Designing a nanobody against a bacterial lipoprotein

The starting design is a 120-residue nanobody that lies across the strands and nearby loops of a bacterial ABC-type transport auxiliary lipoprotein component domain-containing protein. All structures and binding effects here are computed predictions, not experimental measurements.

Target sequence: MRKPALCLISLALVMSVTACSRSPRSSFYTLVPQAAPPPALSPAAPSVSVGPVTIPELVDRPQIVVRVAENRVEVLESHRWAEPLKSEIPRLMAQDLGRMLGSSRVSSYGQSAGADATYRVLVDIVRLEAVPGDAATVQALWTVRRGNARIKGESLVREKVSAPGYDQLISACSRALGGVSSDIAKAIRADAAALP

Starting nanobody: QVQLQESGGGSVQAGGSLRLSCVASGSTSGIFLMDWYRQAPGKQRELVAGINRRGLTDYGDFVKGRFTISRDNAKNTVYLQMDSLKPEDTAVYYCAAYVILSAFTDEQYWGHGTQVTVSS

Backbone model:
Amino acid sequence: MRKPALCLISLALVMSVTACSRSPRSSFYTLVPQAAPPPALSPAAPSVSVGPVTIPELVDRPQIVVRVAENRVEVLESHRWAEPLKSEIPRLMAQDLGRMLGSSRVSSYGQSAGADATYRVLVDIVRLEAVPGDAATVQALWTVRRGNARIKGESLVREKVSAPGYDQLISACSRALGGVSSDIAKAIRADAAALP
Amino acid sequence: QVQLQESGGGSVQAGGSLRLSCVASGSTSGIFLMDWYRQAPGKQRELVAGINRRGLTDYGDFVKGRFTISRDNAKNTVYLQMDSLKPEDTAVYYCAAYVILSAFTDEQYWGHGTQVTVSS
Repeated sequence: MRKPALCLISLALVMSVTACSRSPRSSFYTLVPQAAPPPALSPAAPSVSVGPVTIPELVDRPQIVVRVAENRVEVLESHRWAEPLKSEIPRLMAQDLGRMLGSSRVSSYGQSAGADATYRVLVDIVRLEAVPGDAATVQALWTVRRGNARIKGESLVREKVSAPGYDQLISACSRALGGVSSDIAKAIRADAAALP
Repeated sequence: QVQLQESGGGSVQAGGSLRLSCVASGSTSGIFLMDWYRQAPGKQRELVAGINRRGLTDYGDFVKGRFTISRDNAKNTVYLQMDSLKPEDTAVYYCAAYVILSAFTDEQYWGHGTQVTVSS
């Protein structure tokens, strides 16, 4: 009479222990270029090297950071960047700038193709803020150097989130960074048009 | 308002070195970029070096590793170390500061310049 009851209790304990050991899955996110590919490349389009890019220390981590109140953020352990933002943002901006300028010669900092670029872009991201259910905001101070001349600018871009979830919030981050790239592209075009 | 005071200019033989200093005073908290420019007689002012608020540096194409910009955050001072000086480096060297006062409002401040003369 005691042996069958003991076996059943032991089996239930083993199943309970294995069920409790599973870890939750993490989601990994990338930024996505926002500019449409141009219909044709321009042979006169300038070459551009993008970076280095600096970002706020608060967001310089693998975990996605979101603002949930005026004085409170959450560091999301299960929602992460697939690669460091310091690497991804220059590549994203180079892709967007290349499309906006119609140039095949736009690269991120550290690529050998960018060593002789006509324009060199430095970006200091002062604010990269993601507010779930509301918006992503990017504030950036940037410079564009051509030879021995320098152009400076500031961008403040807010992109609304159109649906719940972190996919839409990260998409808004991509659009906000695309807005910064658009401002830089305008500055480069204006400088190029003013050349003799 | 930002005031800039350059120092360290002078005369030196080709191959020599000089160190320029630029001290910023006044409302310095909004400075996001400090640059050195130079202007030789009859030439346009050209970028020598720049350093942003995060310490990223950039150099004009002619520098080719001969000059180094740095800063001392505690003293609000930016330095330009100039090595392997050539006669073509002879110019007035100007410090410039760029300040963002509010969104889409910026101001540019200049020092009075310091003369650098490099003789053969």

Numbering runs sequentially along each chain, without an antibody scheme. The binder's Asp35, Asp58 and Asp61 form salt bridges with a basic patch, target Arg145 and Arg150. In the binder's CDR2 loop, Arg53 pairs with target Asp124, and Leu56 rests on target Pro52 and Thr54. Phe32 of CDR1 and Ile100 of CDR3 cover target Leu141, while binder Tyr98 lies against target Lys152. Each variant edits the best binder so far, called the parent sequence.

Q: What does G50K/D106Q do?

A: It is predicted to be very harmful. Binder Gly50 only grazes target Arg150, and binder Asp106 has no steady partner. The variant has no reliable pose, perhaps because lysine brings bulk and positive charge next to an arginine.

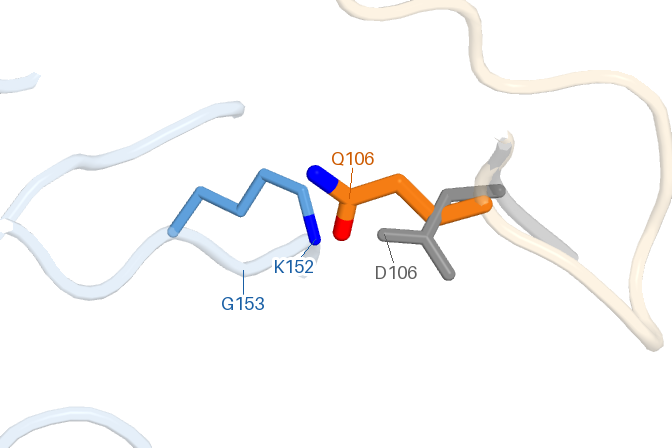
D106Q is overlaid on the parent pose, with the old side chain gray, the new one orange, and target Lys152 and Gly153 blue. Each close-up shows one of several predicted models, with close polar atoms joined by dashes; a bond that most other predictions lack is treated as absent in the text.

Q: How does Y59L/F104H fare?

A: This pair is predicted to be harmful. Binder Leu59 keeps the tyrosine's backbone hydrogen bond to target Arg145, but His104 loses the one Phe104 makes to target Glu154. Binder Leu47 also loses contacts with target Asn148 and Arg150, suggesting a shift beyond the edited sites.

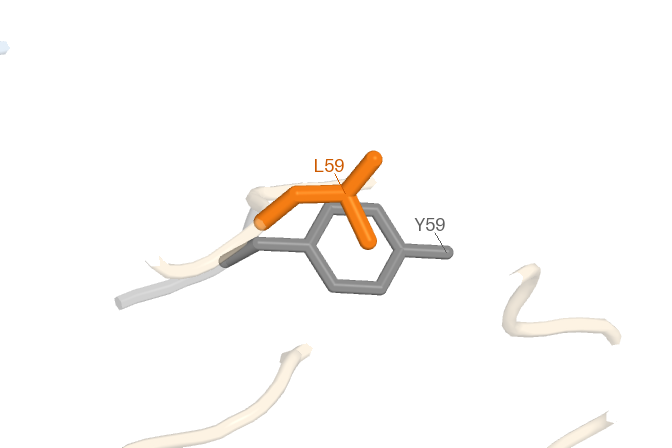
The binder's Y59L edit is seen close up.

Q: What about F32R/F104G?

A: The prediction is very harmful, and the binder cannot be placed with confidence. Arginine is probably a poor substitute for a ring resting on hydrophobic target Leu141, and glycine may loosen the backbone that bonds to target Glu154.

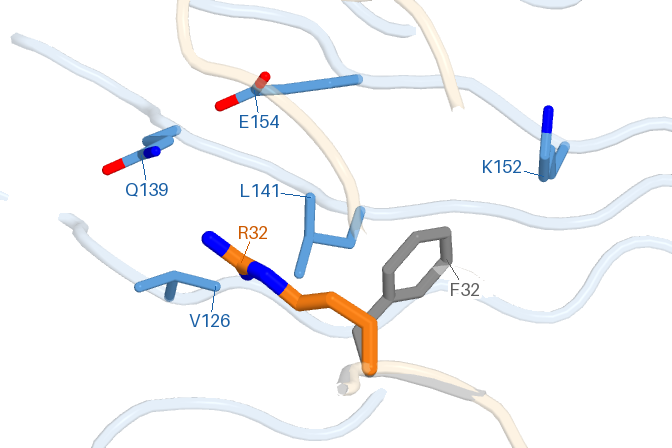
F32R is overlaid on the parent pose near target Val126, Gln139, Leu141, Lys152 and Glu154.

Q: What follows from N52T/L101I?

A: It is predicted to be very helpful, and both edits enter the parent sequence. Binder position 52 trades a light touch on target Asp124 for one on target Leu122, while position 101 has no steady contact either way. Elsewhere, binder Arg54 gains packing and a salt bridge with target Asp124. Binder Leu47 loses packing on target Asn148 and Arg150 and alters its hydrogen bond to the former. The new branched side chains may settle their loops differently, but their own contacts do not explain so large a gain.

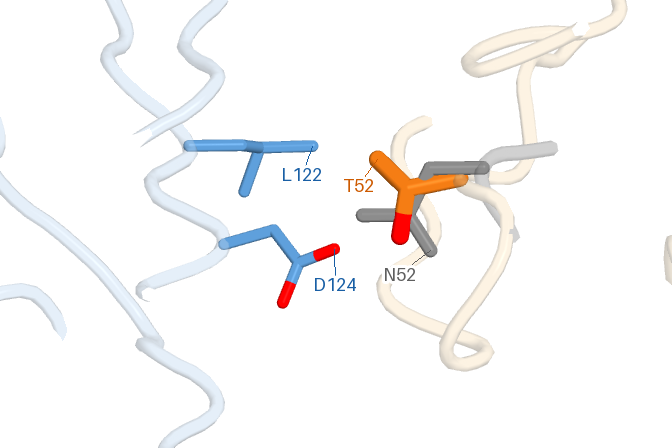
N52T appears with target Leu122 and Asp124.

Q: Where does F32V/I100R lead?

A: These edits are predicted to be very harmful. In the parent sequence, Phe32 lies against target Leu141, Trp142 and Lys152, and Ile100 against target Leu141 and Glu154. No dependable pose remains. Shrinking one side chain and charging the other plausibly strips the hydrophobic cover from that leucine.

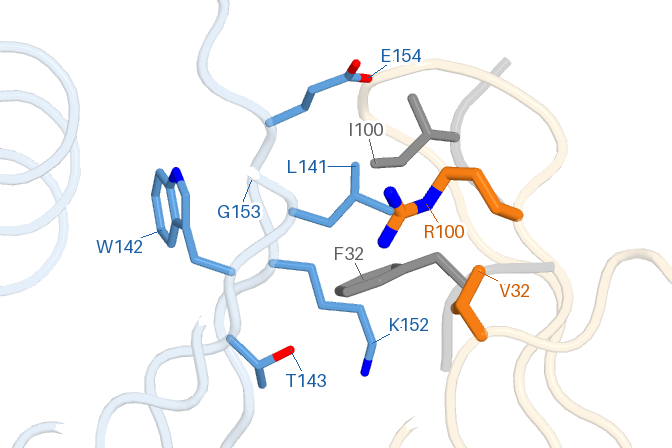
F32V/I100R is shown with target residues including Leu141, Trp142, Lys152 and Glu154.

Q: And F32R/T57I?

A: This too is predicted to be very harmful, leaving the pose uncertain. Binder Thr57 only brushes target Leu122, so suspicion falls on losing the ring at binder position 32 and putting a positive charge near target Lys152. Neither edit is tested alone, however.

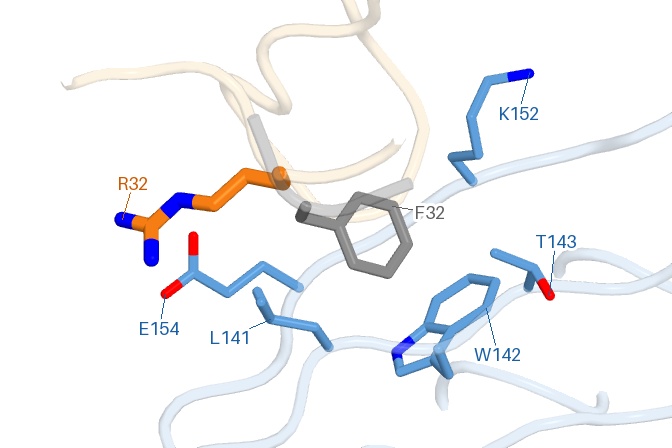
F32R appears with target Leu141, Trp142, Thr143, Lys152 and Glu154.

Q: What happens with D58T/Y98F?

A: A very harmful effect is predicted, with no convincing placement. Binder Asp58 touches target Leu122 and bridges target Arg145 and Arg150, a charge pairing that threonine cannot supply. That seems a greater loss than the hydroxyl of binder Tyr98, which lies against target Lys152.

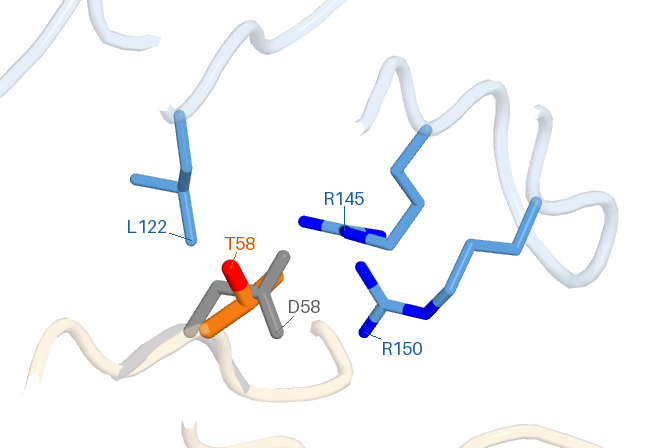
D58T is overlaid on the parent pose beside target Leu122, Arg145 and Arg150.

Q: How does D58L/Y59S compare with the parent sequence?

A: It is predicted to be very harmful and yields no reliable pose. Binder Tyr59 bonds to target Arg145 through its backbone, which serine could also do. The likelier trouble is leucine, which offers the two target arginines no countercharge.

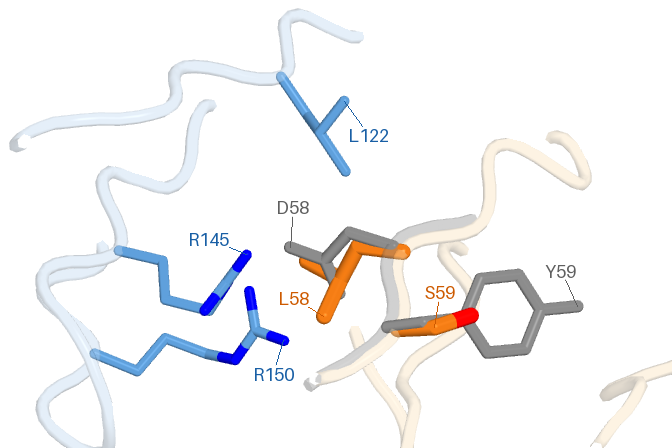
D58L/Y59S is overlaid on the parent pose with target Leu122, Arg145 and Arg150.

Q: What comes of F32T/Y98D?

A: The variant is predicted to be very harmful, and its position on the target is unresolved. Two binder rings that together cover target Leu141, Trp142 and Lys152 become short polar groups. Aspartate could in principle pair with the lysine, but any such attraction apparently fails to repay the lost packing.

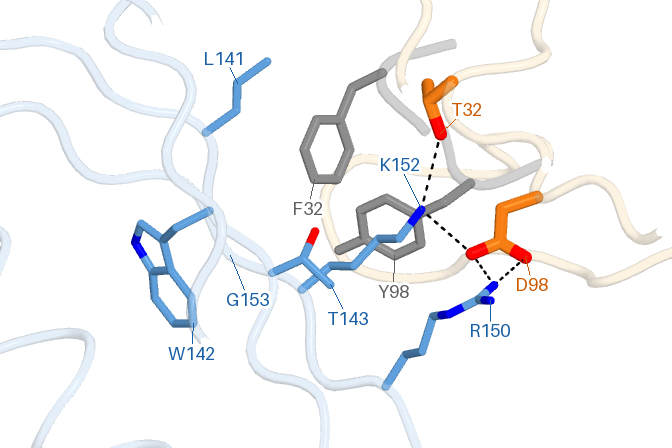
F32T/Y98D is shown with target residues including Leu141, Trp142, Arg150 and Lys152.

Q: Suppose the edits are R54Y/D58N?

A: Together they are predicted to be very harmful, with no trustworthy pose. Binder Arg54 pairs with target Asp124 and hydrogen-bonds to the backbone of target Ile55 and Ile125. Tyrosine cannot make that salt bridge, and asparagine keeps the shape of binder Asp58 without the charge that suits the target's arginines.

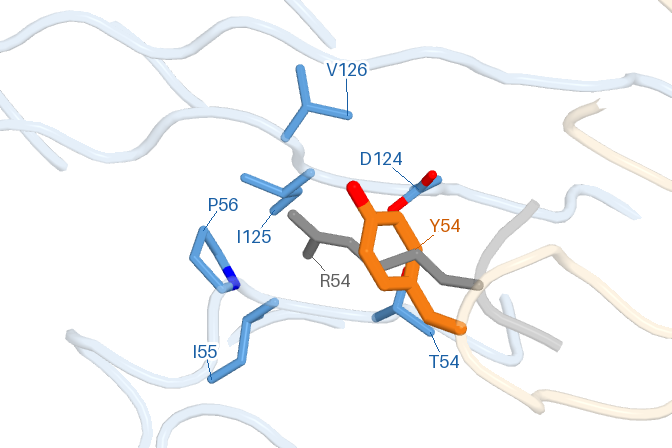
R54Y appears with target residues including Thr54, Ile55, Asp124 and Ile125.

Q: What is the effect of F32L/L56N?

A: It comes out as very harmful in the prediction, and no clear pose emerges. Binder Leu56 nestles against target Pro52, Val53, Thr54 and Leu122, a largely nonpolar surface where an amide probably fits poorly. Leucine at binder position 32 stays hydrophobic but may cover less than the ring does.

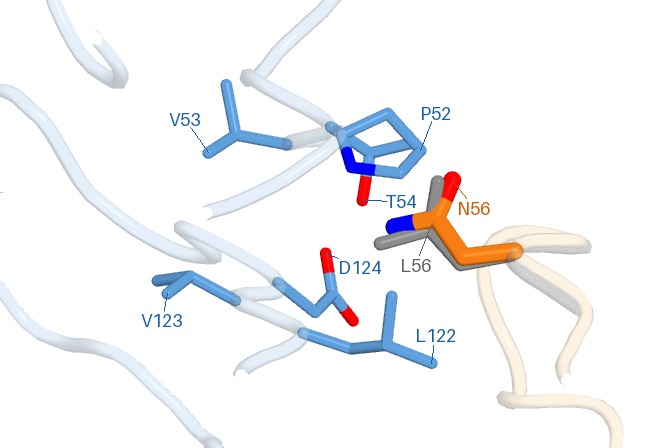
L56N is overlaid on the parent pose near target residues including Pro52, Val53, Thr54 and Leu122.

Q: How about R53I/R54N?

A: This variant is predicted to be helpful and becomes the parent sequence. Binder Arg53 has no steady contact by this stage, and isoleucine lightly touches target Asp124 and Leu141. Binder Asn54 gives up the arginine's salt bridge but hydrogen-bonds to target Thr54 and, through its backbone, to target Asp124. Binder Thr52 now bonds to that aspartate too, binder Asp61 gains a salt bridge with target Arg145, and binder Ile100 reaches target Gly153. Short polar groups may let the loop seat more snugly.

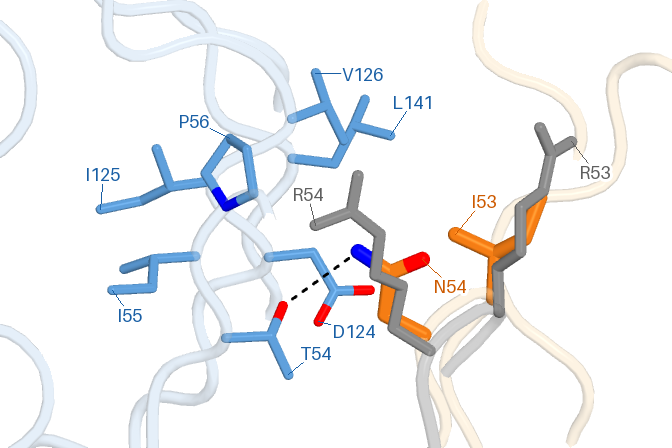
R53I/R54N is shown with target residues including Thr54, Asp124 and Leu141.

Q: What does N54S/Y98R bring?

A: It is predicted to be very harmful, with no settled pose. Serine may be too short to keep the bond from binder Asn54 to target Thr54, while arginine replaces the ring beside target Lys152 with a like charge.

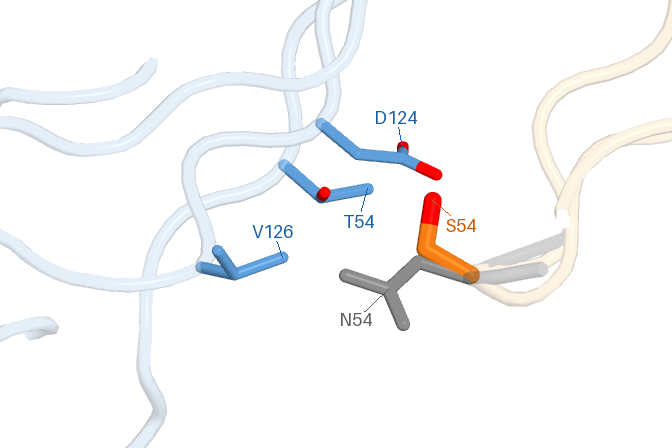
N54S is overlaid on the parent pose beside target Thr54, Asp124 and Val126.

Q: How does L33I/I100V turn out?

A: Conservative as they are, these edits are predicted to be very harmful. Binder position 33 still touches target Arg150 and Lys152, while position 100 moves from target Gly153 and Glu154 to Leu141. Binder Phe32 swaps target Lys152 for Trp142, and binder Leu47 and Asn54 lose backbone hydrogen bonds, although other contacts form. The interface seems to shift, but the contacts do not fully explain the size of the loss.

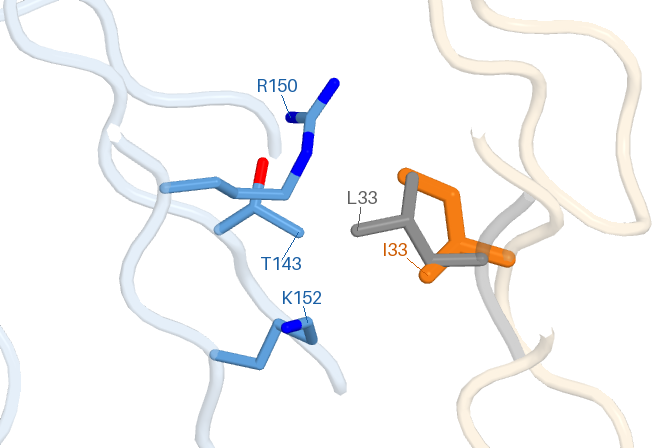
L33I appears with target Thr143, Arg150 and Lys152.

Q: What should we expect from I100D/F104L?

A: The pair is predicted to be harmful. Binder Ile100 rests on target Gly153 and Glu154, and binder Phe104 on target Trp142 and Asp183, but neither replacement holds a steady contact. The backbone hydrogen bond between binder Ala103 and target Glu154 also goes. Repulsion from that glutamate and the loss of the ring may both loosen CDR3.

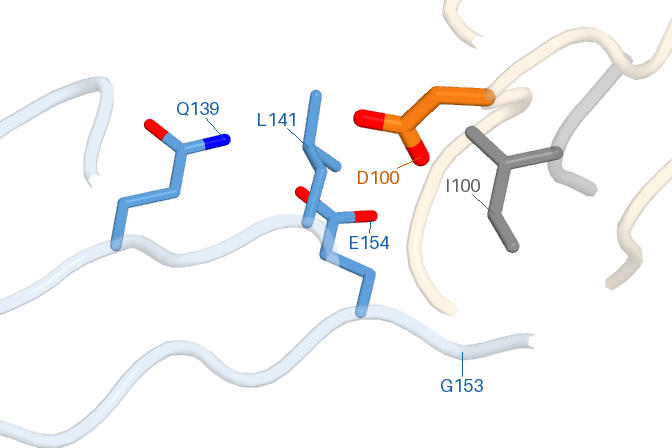
I100D appears with target Gln139, Leu141, Gly153 and Glu154.

Q: And L33Y/T52K?

A: A very harmful result is predicted, without a credible pose. Binder Leu33 fits against target Arg150 and Lys152, and binder Thr52 bonds to target Asp124. Both replacements are larger, so crowding may outweigh any attraction between lysine and the aspartate.

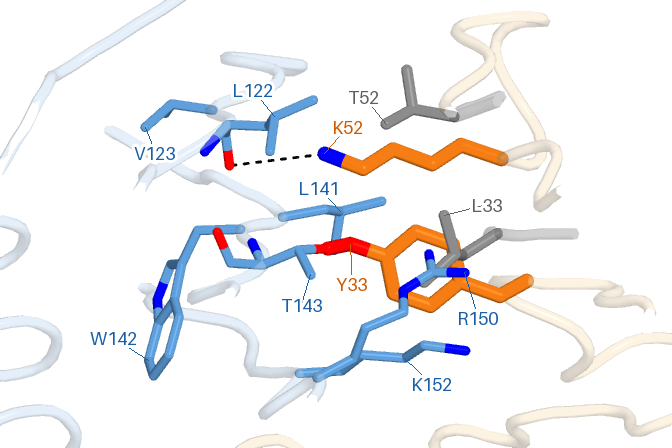
L33Y/T52K is shown with target residues including Leu122, Leu141, Arg150 and Lys152.

Q: What happens with G50Q/L56M?

A: It is predicted to be very harmful, and the binder has no reliable placement. Like lysine earlier, glutamine adds a long side chain where binder Gly50 skims target Arg150, hinting that space is tight whatever the charge. Methionine may also fit the surface around target Pro52 and Leu122 less well than binder Leu56.

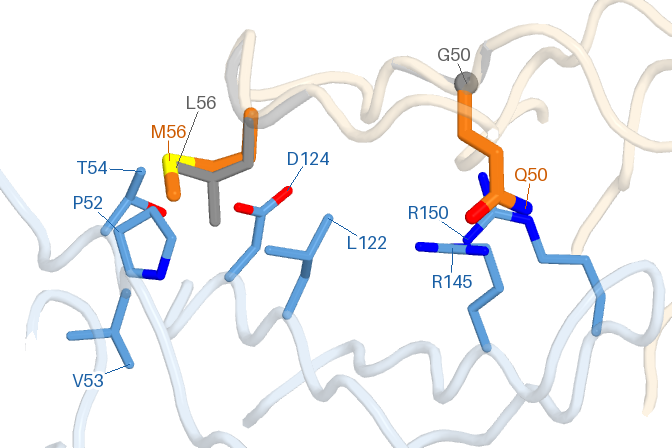
G50Q/L56M is overlaid on the parent pose near target residues including Pro52, Thr54, Leu122 and Arg150.

The best design overall carries N52T/R53I/R54N/L101I. Its interface is modelled with confidence, and it is predicted to be far better than the start.

Final sequence: QVQLQESGGGSVQAGGSLRLSCVASGSTSGIFLMDWYRQAPGKQRELVAGITINGLTDYGDFVKGRFTISRDNAKNTVYLQMDSLKPEDTAVYYCAAYVIISAFTDEQYWGHGTQVTVSS

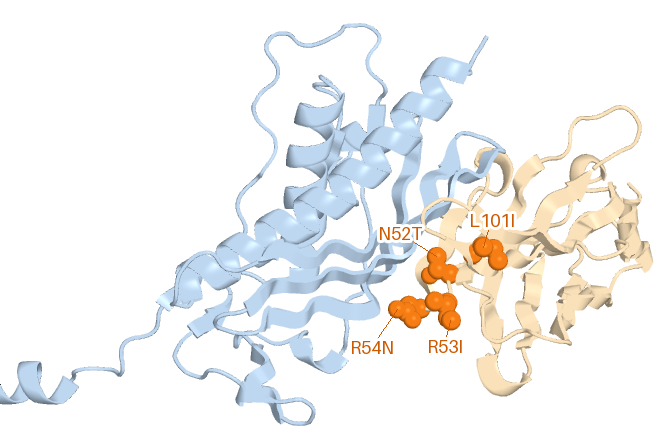
The whole final complex shows the target in pale blue, the binder in pale orange, and side chains that differ from the start as orange spheres.

For this target, the predictions favor acidic binder residues facing the basic surface: Asp35, Asp58 and Asp61 against the group of target Arg120, Arg145 and Arg150, and binder Asp106 against target Lys152. They favor hydrophobic or aromatic side chains at binder positions 32, 33, 56, 98, 100 and 104, covering target Leu122, Leu141, Trp142, Lys152 and their neighbors. Near target Thr54 and Asp124 they prefer compact hydrogen-bonding groups, such as binder Thr52 and Asn54, and they keep the CDR3 backbone bonded to target Glu154.

Because the edits come in pairs, each position's share is an inference. With that caution, the predictions argue against neutralizing binder Asp58, removing the ring of Phe32, adding bulk at binder positions 33, 50 or 52, or putting charges where the binder supplies nonpolar packing.